Side-chain requirements of a minibinder against an At1g61320/AtMIF1 LRR protein

A tyrosine on a short helical segment was the most distinctive residue of the site studied here, a mostly aliphatic surface of the At1g61320/AtMIF1 LRR domain-containing protein from Asteraceae. A 68-residue minibinder was modelled against this surface and varied by replacements that a script selected. All structures and all statements about binding came from computation, and none from experiment.

Target sequence: MRVLVFDKHFSRKFAINGALVRNGFIRIINQVLCLHKGPILKFHLYIPNISLDIFQEIDQWMLVLSRNGVKELILNNLNRRYELPSHVFSCQELTNLELHKCFFKPPLEFDGFLNLEDLYLENVNFGAKLCGTQISLPQLKALSIQSCTNVYNFNIKATKLQSLFVIACPDAMLL

Starting binder sequence: RPLTEAELSLLSIAESLKSVAASKKDADRPITIKFAYNLPGFDPAQEIKRKDLAAYIEALEAEIRRRQ

Here is the predicted structure of the unmutated complex.
């Protein structure tokens, strides 16, 4: 089982020039994932604010994670809003999911995350309403929704929920 | 008047909480709820026993309707 962490400290090593940050940053992560054998326990990715489109590469990394049984996924995005690929919703072994600055638009066949225990969403846009069905999160114990938009499109079934934290959602300040 | 996005979001959260309230197991086990949304009569952070959650949800929905 491997823990893969590409945090802010890692990204700063490539921060001298915008183009250099992209090429070196992507190449190292590609090499680590290419040479990796066996399950991935945790993947933590800090996505720096660079001018070049990096999201096709990130989509491929999500595909690798979906094939390697990832349990903990952290996408700390400082770039433009990232639309999660369908691969993320195939990560059925997830126990922990932390998303920053993403579109959360599951495919129609998505029914939920069977093992998810902790869901942390900051600056997430839930997009258009899913066909009226609740997302099943039967093991979910903790839900945090901070600074999210279109929250009315997000409805869950979570009978084990112990903690719900909802703050700083834009429309909540209309009072 | 039509409901605001904030009011619709709170109704969706209330609907999600109904699945927690429907469980007859662990009736005395609390759930911690923390909102950054000021509603008169609702504390911004509180523990609610699961047996009391249905009444909490009804009160939340009623407060939203009162503001229409």
């Amino acid at each position: 089982m491997r823990v893969l962490v590409f945090d802010k400290h890692f990204s700063r090593k490539f921060a001298i020039n915008g183009a250099l940050v992209r090429n070196g940053f992507i190449r190292i992560i590609n090499q680590v994932l290419c040479l990796h054998k066996g399950p991935i326990l945790k993947f933590h990715l800090y996505i720096p604010n660079i001018s070049l489109d990096i999201f096709q590469e990130i989509d491929q990394w999500m595909l690798v994670l979906s094939r390697n049984g990832v349990k903990e996924l952290i996408l700390n995005n400082l770039n433009r809003r990232y639309e999660l690929p369908s691969h993320v919703f195939s990560c059925q072994e997830l126990t922990n999911l932390e998303l920053h600055k993403c579109f959360f638009k599951p495919p129609l066949e998505f029914d939920g995350f069977l093992n998810l225990e902790d869901l942390y969403l900051e600056n997430v846009n839930f997009g258009a309403k899913l066909c009226g069905t609740q997302i099943s999160l039967p093991q979910l114990k903790a839900l945090s929704i901070q600074s999210c938009t279109n929250v009315y499109n997000f409805n869950i079934k979570a009978t084990k929920l112990q903690s719900l934290f909802v703050i700083a959602c834009p429309d909540a300040m209309l009072l | 008047r039509p409901l605001t996005e904030a009011e619709l979001s709170l109704l969706s959260i209330a609907e999600s909480l109904k699945s927690v309230a429907a469980s007859k197991k662990d009736a005395d086990r609390p759930i911690t709820i923390k909102f950054a949304y000021n509603l008169p009569g609702f504390d911004p952070a509180q523990e609610i026993k699961r047996k009391d959650l249905a009444a909490y949800i009804e009160a939340l929905e009623a407060e939203i309707r009162r503001r229409q």

In the starting model, the binder's first helix lay across the target's Val151, Tyr152 and the loop that follows them. A binder strand, running through Ile31 to Phe35, paired through backbone hydrogen bonds with the target strand from Gln162 to Val166. From the binder's second helix, Arg50 reached the target backbone at Thr159 and Leu161. Residues numbered above 100 belong throughout to the target, and all others to the binder. Each design was built on, and compared with, the best one up to that point, termed the parent sequence.

The first design was S9T/S23D/R29Q. In the first helix, Ser9 had packed against the target's Val151 and hydrogen-bonded to the backbone of Tyr152. Of the two loop residues, Ser23 had made no lasting contact and Arg29 had only grazed Gln162. The combination was predicted to improve binding and became the parent sequence. Thr9 stayed against Val151 without the hydrogen bond, Asp23 reached Thr159, and Gln29 lay clear of the target. Ser12 and Ile13 also gained packing on Val151 and Leu164, respectively. A more closely seated helix may explain the gain, although no single replacement could be credited.

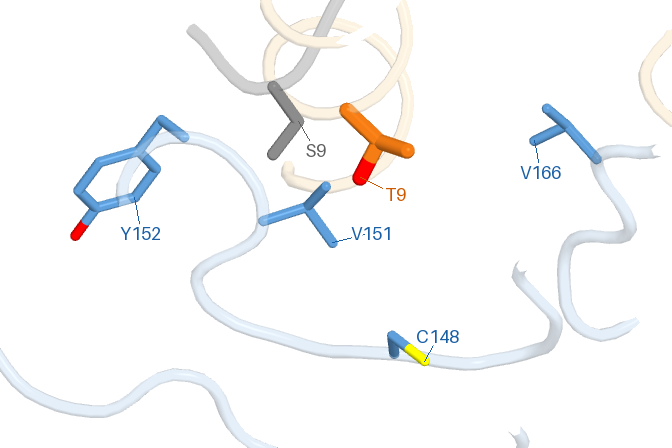
S9T beside the target's Val151, Tyr152 and Val166, with the old side chain in gray, the new one in orange and target residues in blue. Dashes in these pictures mark polar contacts in a single prediction; the text goes by what most predictions agree on, which may be fewer bonds.

The next design carried S19Q/I33M/Y37I. Ser19 had rested on Lys157 and hydrogen-bonded to the backbone of Ala158, Ile33 had packed on Leu164 from the binder strand, and the loop residue Tyr37 had lightly brushed Ala168. The calculation strongly disfavored this set, and the complex could not be placed with confidence. Losing a short hydrogen-bonding side chain or a β-branched strand residue could have contributed, but so could losing the tyrosine.

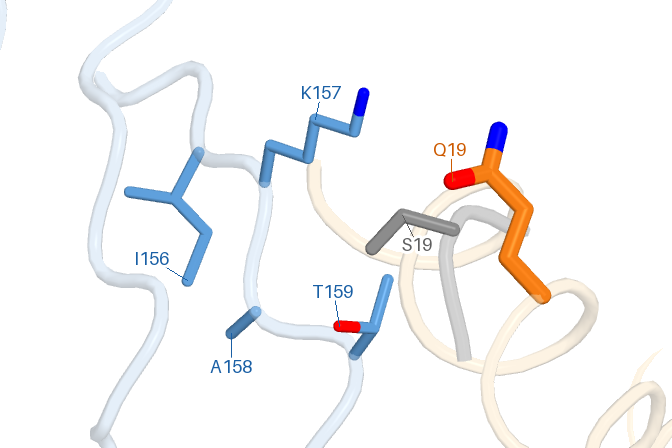
S19Q and the target loop from Ile156 to Thr159.

F35Y added a hydroxyl group to the strand phenylalanine that lay against the target's Val166. It was computed to be unfavorable. Tyr35 still met Val166, but Ile33 lost its packing on Leu164 and Glu5 its contact with Thr149. A longer, more polar side chain probably fitted poorly between the binder and this aliphatic surface.

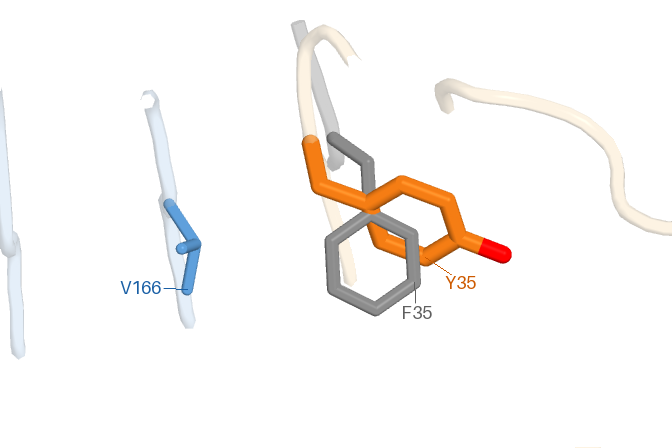
F35Y next to the target's Val166.

L10M/S19D/R50S altered both helices. Leu10 had made only marginal contact with Val166, whereas Ser19 and Arg50 had hydrogen-bonded to the target backbone at Ala158 and Thr159, respectively. These replacements were predicted to impair binding severely, and no reliable arrangement of the two chains emerged. Serine is too short to reproduce the reach of arginine, and aspartate cannot normally donate a hydrogen bond. The binder may therefore have lost its hold on this loop, although the individual effects were not resolved.

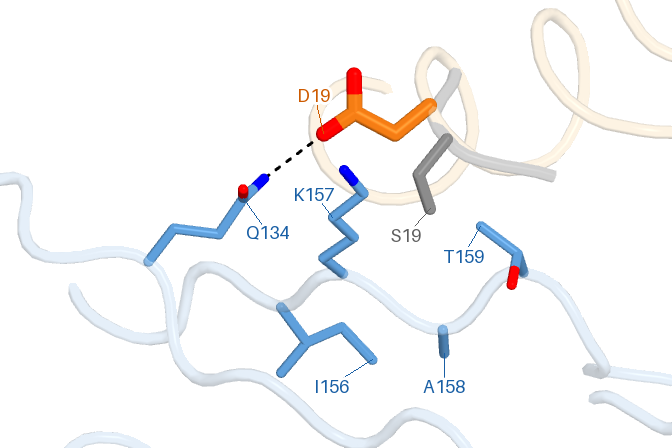
S19D with the target's Ile156, Lys157, Ala158 and Thr159.

I31L exchanged one isomer for another early in the binder strand, where isoleucine had packed on Leu161 and Gln162. Predicted binding was essentially unchanged, and the parent sequence was retained. Leu31 kept both contacts and added Ser163, while Ser16 lost its packing on Ile156. The position seemed to accept an aliphatic group of this size with either branching pattern.

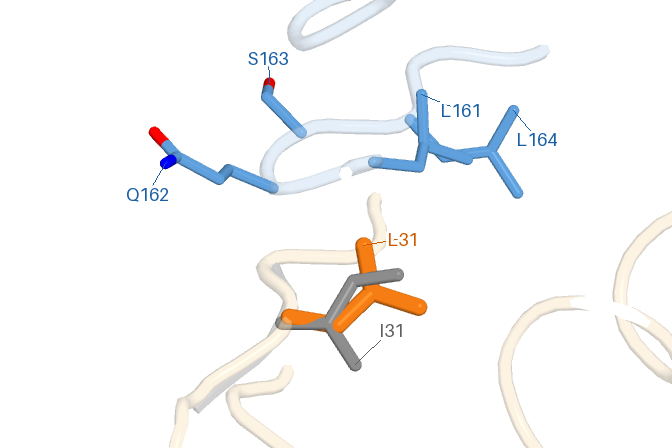
I31L alongside target residues Leu161 to Leu164.

In E15S/D23A/Y37F, the original residues were all peripheral: Glu15 had grazed Asn155, Asp23 had packed on Thr159, and Tyr37 had brushed Ala168. The design was computed to be highly unfavorable and gave no trustworthy model of the complex. Such modest contacts did not account for so large a loss, nor could this design alone show which replacement was responsible.

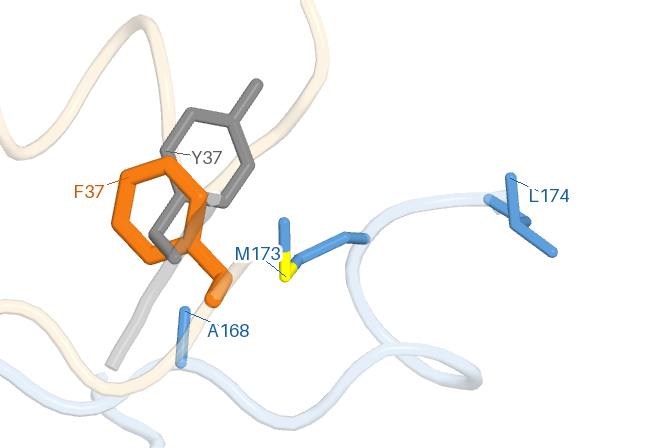
Y37F near the target's Ala168, Met173 and Leu174.

A6E/E15G/P30M followed. In the parent sequence, Ala6 had no persistent contact with the target, and Glu15 and Pro30 only skimmed Asn155 and Gln162, respectively. This combination was disfavored by the calculation. Glu6 gained packing on Ala168, Gly15 made no stable contact, and Met30 remained at the fringe of Gln162. Meanwhile, Ile31 lost Leu161 and Ile33 lost Leu164. A glycine in mid-helix and the removal of a rigid proline could each have loosened the binder, at a cost that the new contact did not offset.

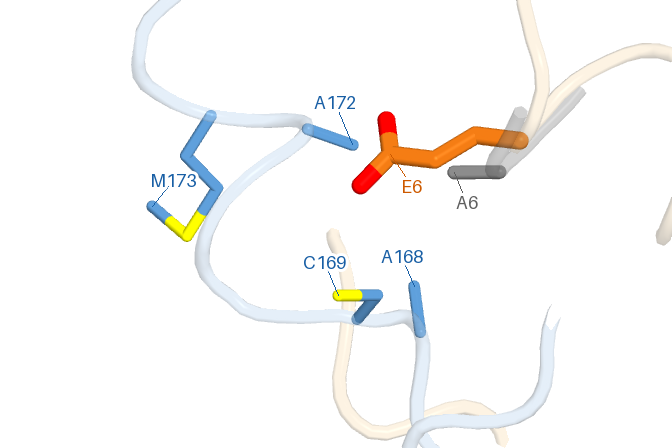
A6E facing the target's Ala168, Cys169, Ala172 and Met173.

Y37R placed a positive charge in the loop after the binder strand, in place of the ring that had lightly touched Ala168. It was predicted to impair binding. Arg37 packed on Leu175, and Glu5 lost its contact with Thr149. The arginine formed no salt bridge with the target, and its charge may have been poorly suited to these mainly nonpolar neighbors.

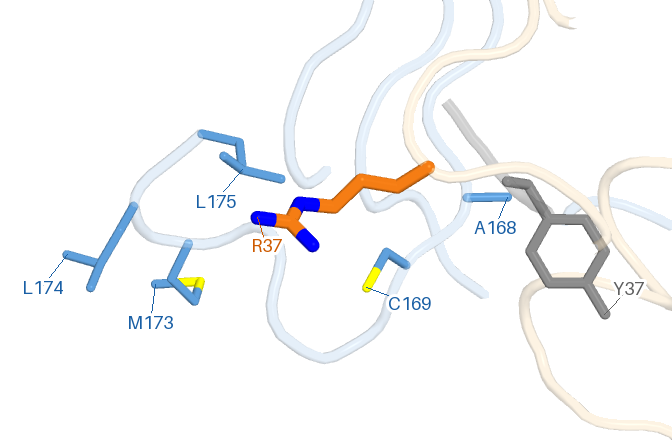
Y37R among the target's Ala168, Cys169 and Met173 to Leu175.

With I31P, proline took the place of the isoleucine packed on Leu161 and Gln162. The calculation disfavored it by a wide margin, and the binder no longer had a well-defined position on the target. Proline lacks an amide hydrogen and restricts the backbone, so it probably distorted the strand next to Thr32, which paired with the target. Leucine, tolerated at the same position, imposes neither constraint.

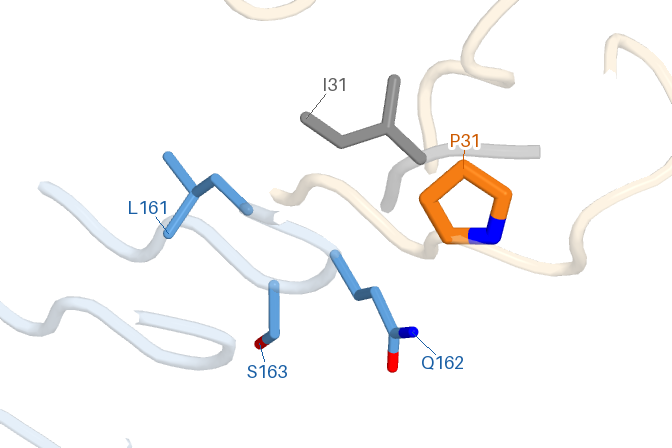
I31P beside the target's Leu161, Gln162 and Ser163.

Y37F was then examined alone, removing only the hydroxyl from the tyrosine that brushed Ala168. The replacement was predicted to impair binding greatly. Phe37 made glancing contacts with Val166 and Leu175, and Ile33 lost its packing on Leu164. These changes did not explain the size of the effect. The tyrosine's polar tip may have helped to orient the loop, a role that arginine could have filled only in part. Y37F was thus a plausible cause of the loss seen with E15S/D23A/Y37F.

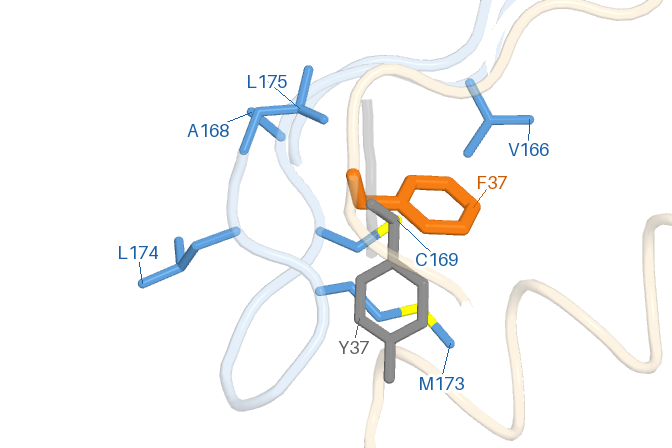
Y37F with the target's Val166, Ala168, Met173 and Leu175.

A6G removed the methyl group from a first-helix alanine that had no regular partner on the target. This was computed to be unfavorable. Gly6 lay loosely near Asp171, Ala172 and Leu175. Glu5 moved from Thr149 toward Tyr152 and the like-charged Asp171, and Ser12 lost both its packing and its backbone hydrogen bond with Val151. The low helix propensity of glycine offered a likely explanation.

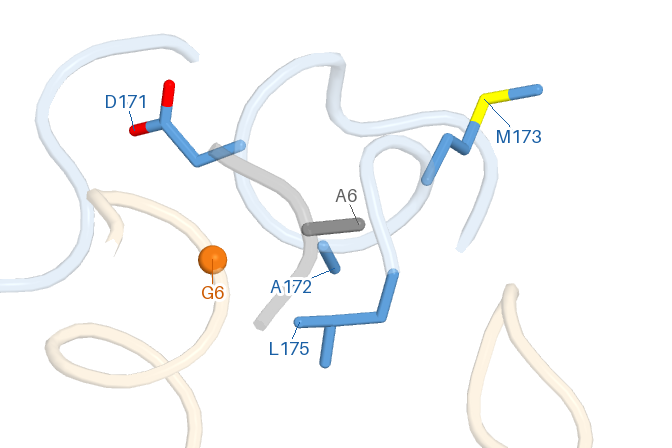
A6G opposite the target's Asp171, Ala172, Met173 and Leu175.

F35L substituted an aliphatic side chain for the aromatic ring that packed on Val166. It was predicted to improve binding substantially, and it was carried into the parent sequence. Leu35 retained the Val166 contact, and Tyr37 now packed on that valine too. Glu5 again shifted toward Tyr152 and Asp171, and Ser12 again left Val151, so those movements were unlikely to have been decisive in A6G. Leucine was favored over phenylalanine, and phenylalanine over tyrosine, suggesting that a compact hydrophobic residue let the strand and adjoining loop settle more closely on the target.

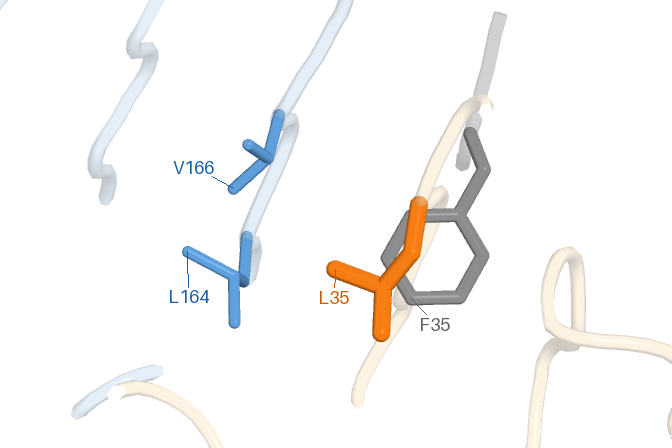
F35L against the target's Leu164 and Val166.

L8I concerned the first-helix leucine that lay against Tyr152. The calculation disfavored this replacement. Ile8 still touched the tyrosine, but Glu5 and Ser12 no longer packed on it. New contacts from Ser12 to Val151, and from Ile13 to Ile145 and Leu164, evidently did not compensate. Branching close to the backbone may have shifted the helix and left the target's ring less well covered.

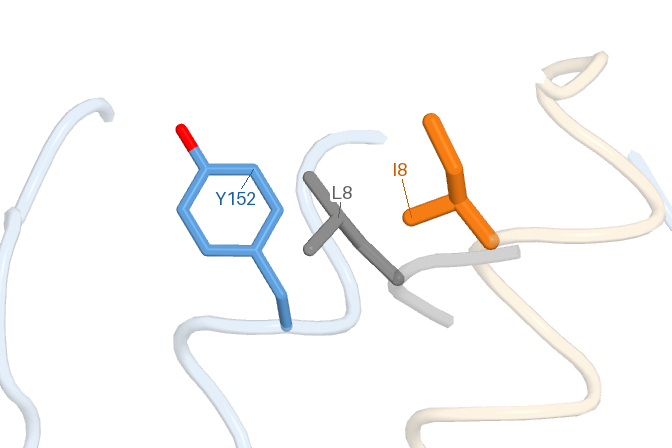
L8I beside the target's Tyr152.

In S12V, valine replaced a helix serine that had packed on Tyr152 and hydrogen-bonded to the backbone of Phe154. The result was computed to be unfavorable. Val12 packed on Tyr152 and Asn155 but could not make the hydrogen bond, and Asp23 lost contact with Thr159. The added nonpolar surface apparently did not repay the loss of a polar partner for the target backbone, and valine is also a poor helix former.

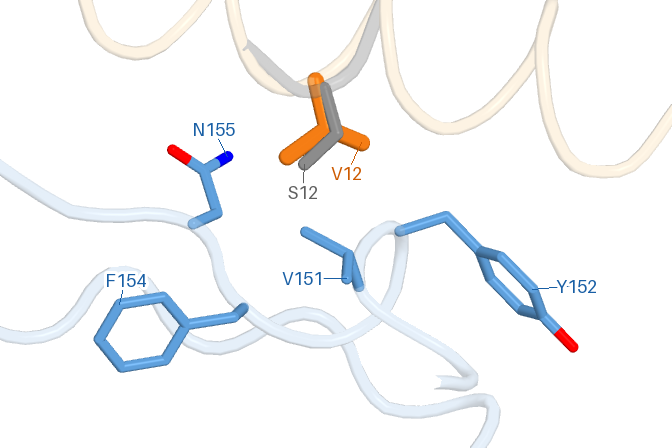
S12V with the target's Val151, Tyr152, Phe154 and Asn155.

S16W introduced a large ring in the middle of the first helix, where serine had hydrogen-bonded to Asn155 and the backbone of Ile156 while also packing on Ile156. The design was favored by the calculation and became the parent sequence. Trp16 packed on Leu143, Ile145, Val151, Phe154, Ile156 and Leu164, and it hydrogen-bonded to the Phe154 backbone. Ser12 gave up its own bond to that backbone and its contact with Tyr152, Ser19 left Lys157, and Val20 gained Thr159. The indole probably filled a hydrophobic hollow that serine had left largely vacant, while taking over the polar role of Ser12.

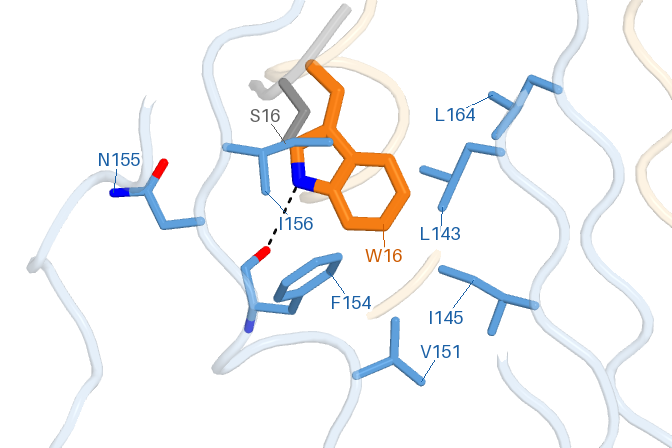
S16W among the target's Leu143, Ile145, Val151, Phe154, Ile156 and Leu164.

The best design overall combined S9T/S16W/S23D/R29Q/F35L. Its interface was modelled with confidence, and it was predicted to bind far better than the starting design.

Final binder sequence: RPLTEAELTLLSIAEWLKSVAADKKDADQPITIKLAYNLPGFDPAQEIKRKDLAAYIEALEAEIRRRQ

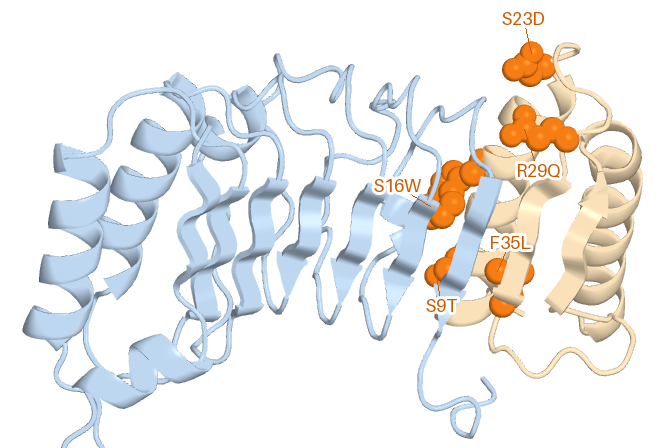
The whole final complex, with the target in pale blue, the binder in pale orange and the side chains that differ from the start as orange spheres.

Taken together, the predictions favored a binder that paired a strand with the target's edge and laid a helix over the adjacent hydrophobic surface. Binder residues Thr32, Lys34 and Ala36 supplied the backbone pairing with Gln162, Leu164 and Val166, supported by isoleucine or leucine at position 31, a compact leucine at 35 and tyrosine at 37. On the helix, the predictions favored tryptophan at 16 for the hollow around Ile145 and Phe154, leucine at 8 against Tyr152, and a hydrogen-bond partner for the Phe154 backbone. Thr9, Ile13, Leu17 and Val20 completed the helix packing, and Arg50 held the Thr159 backbone, although none of these was tested alone. The replacements to avoid, by the same predictions, were proline at 31, aromatic residues at 35, phenylalanine or arginine at 37, glycine at 6, isoleucine at 8 and, at least while position 16 remained serine, valine at 12.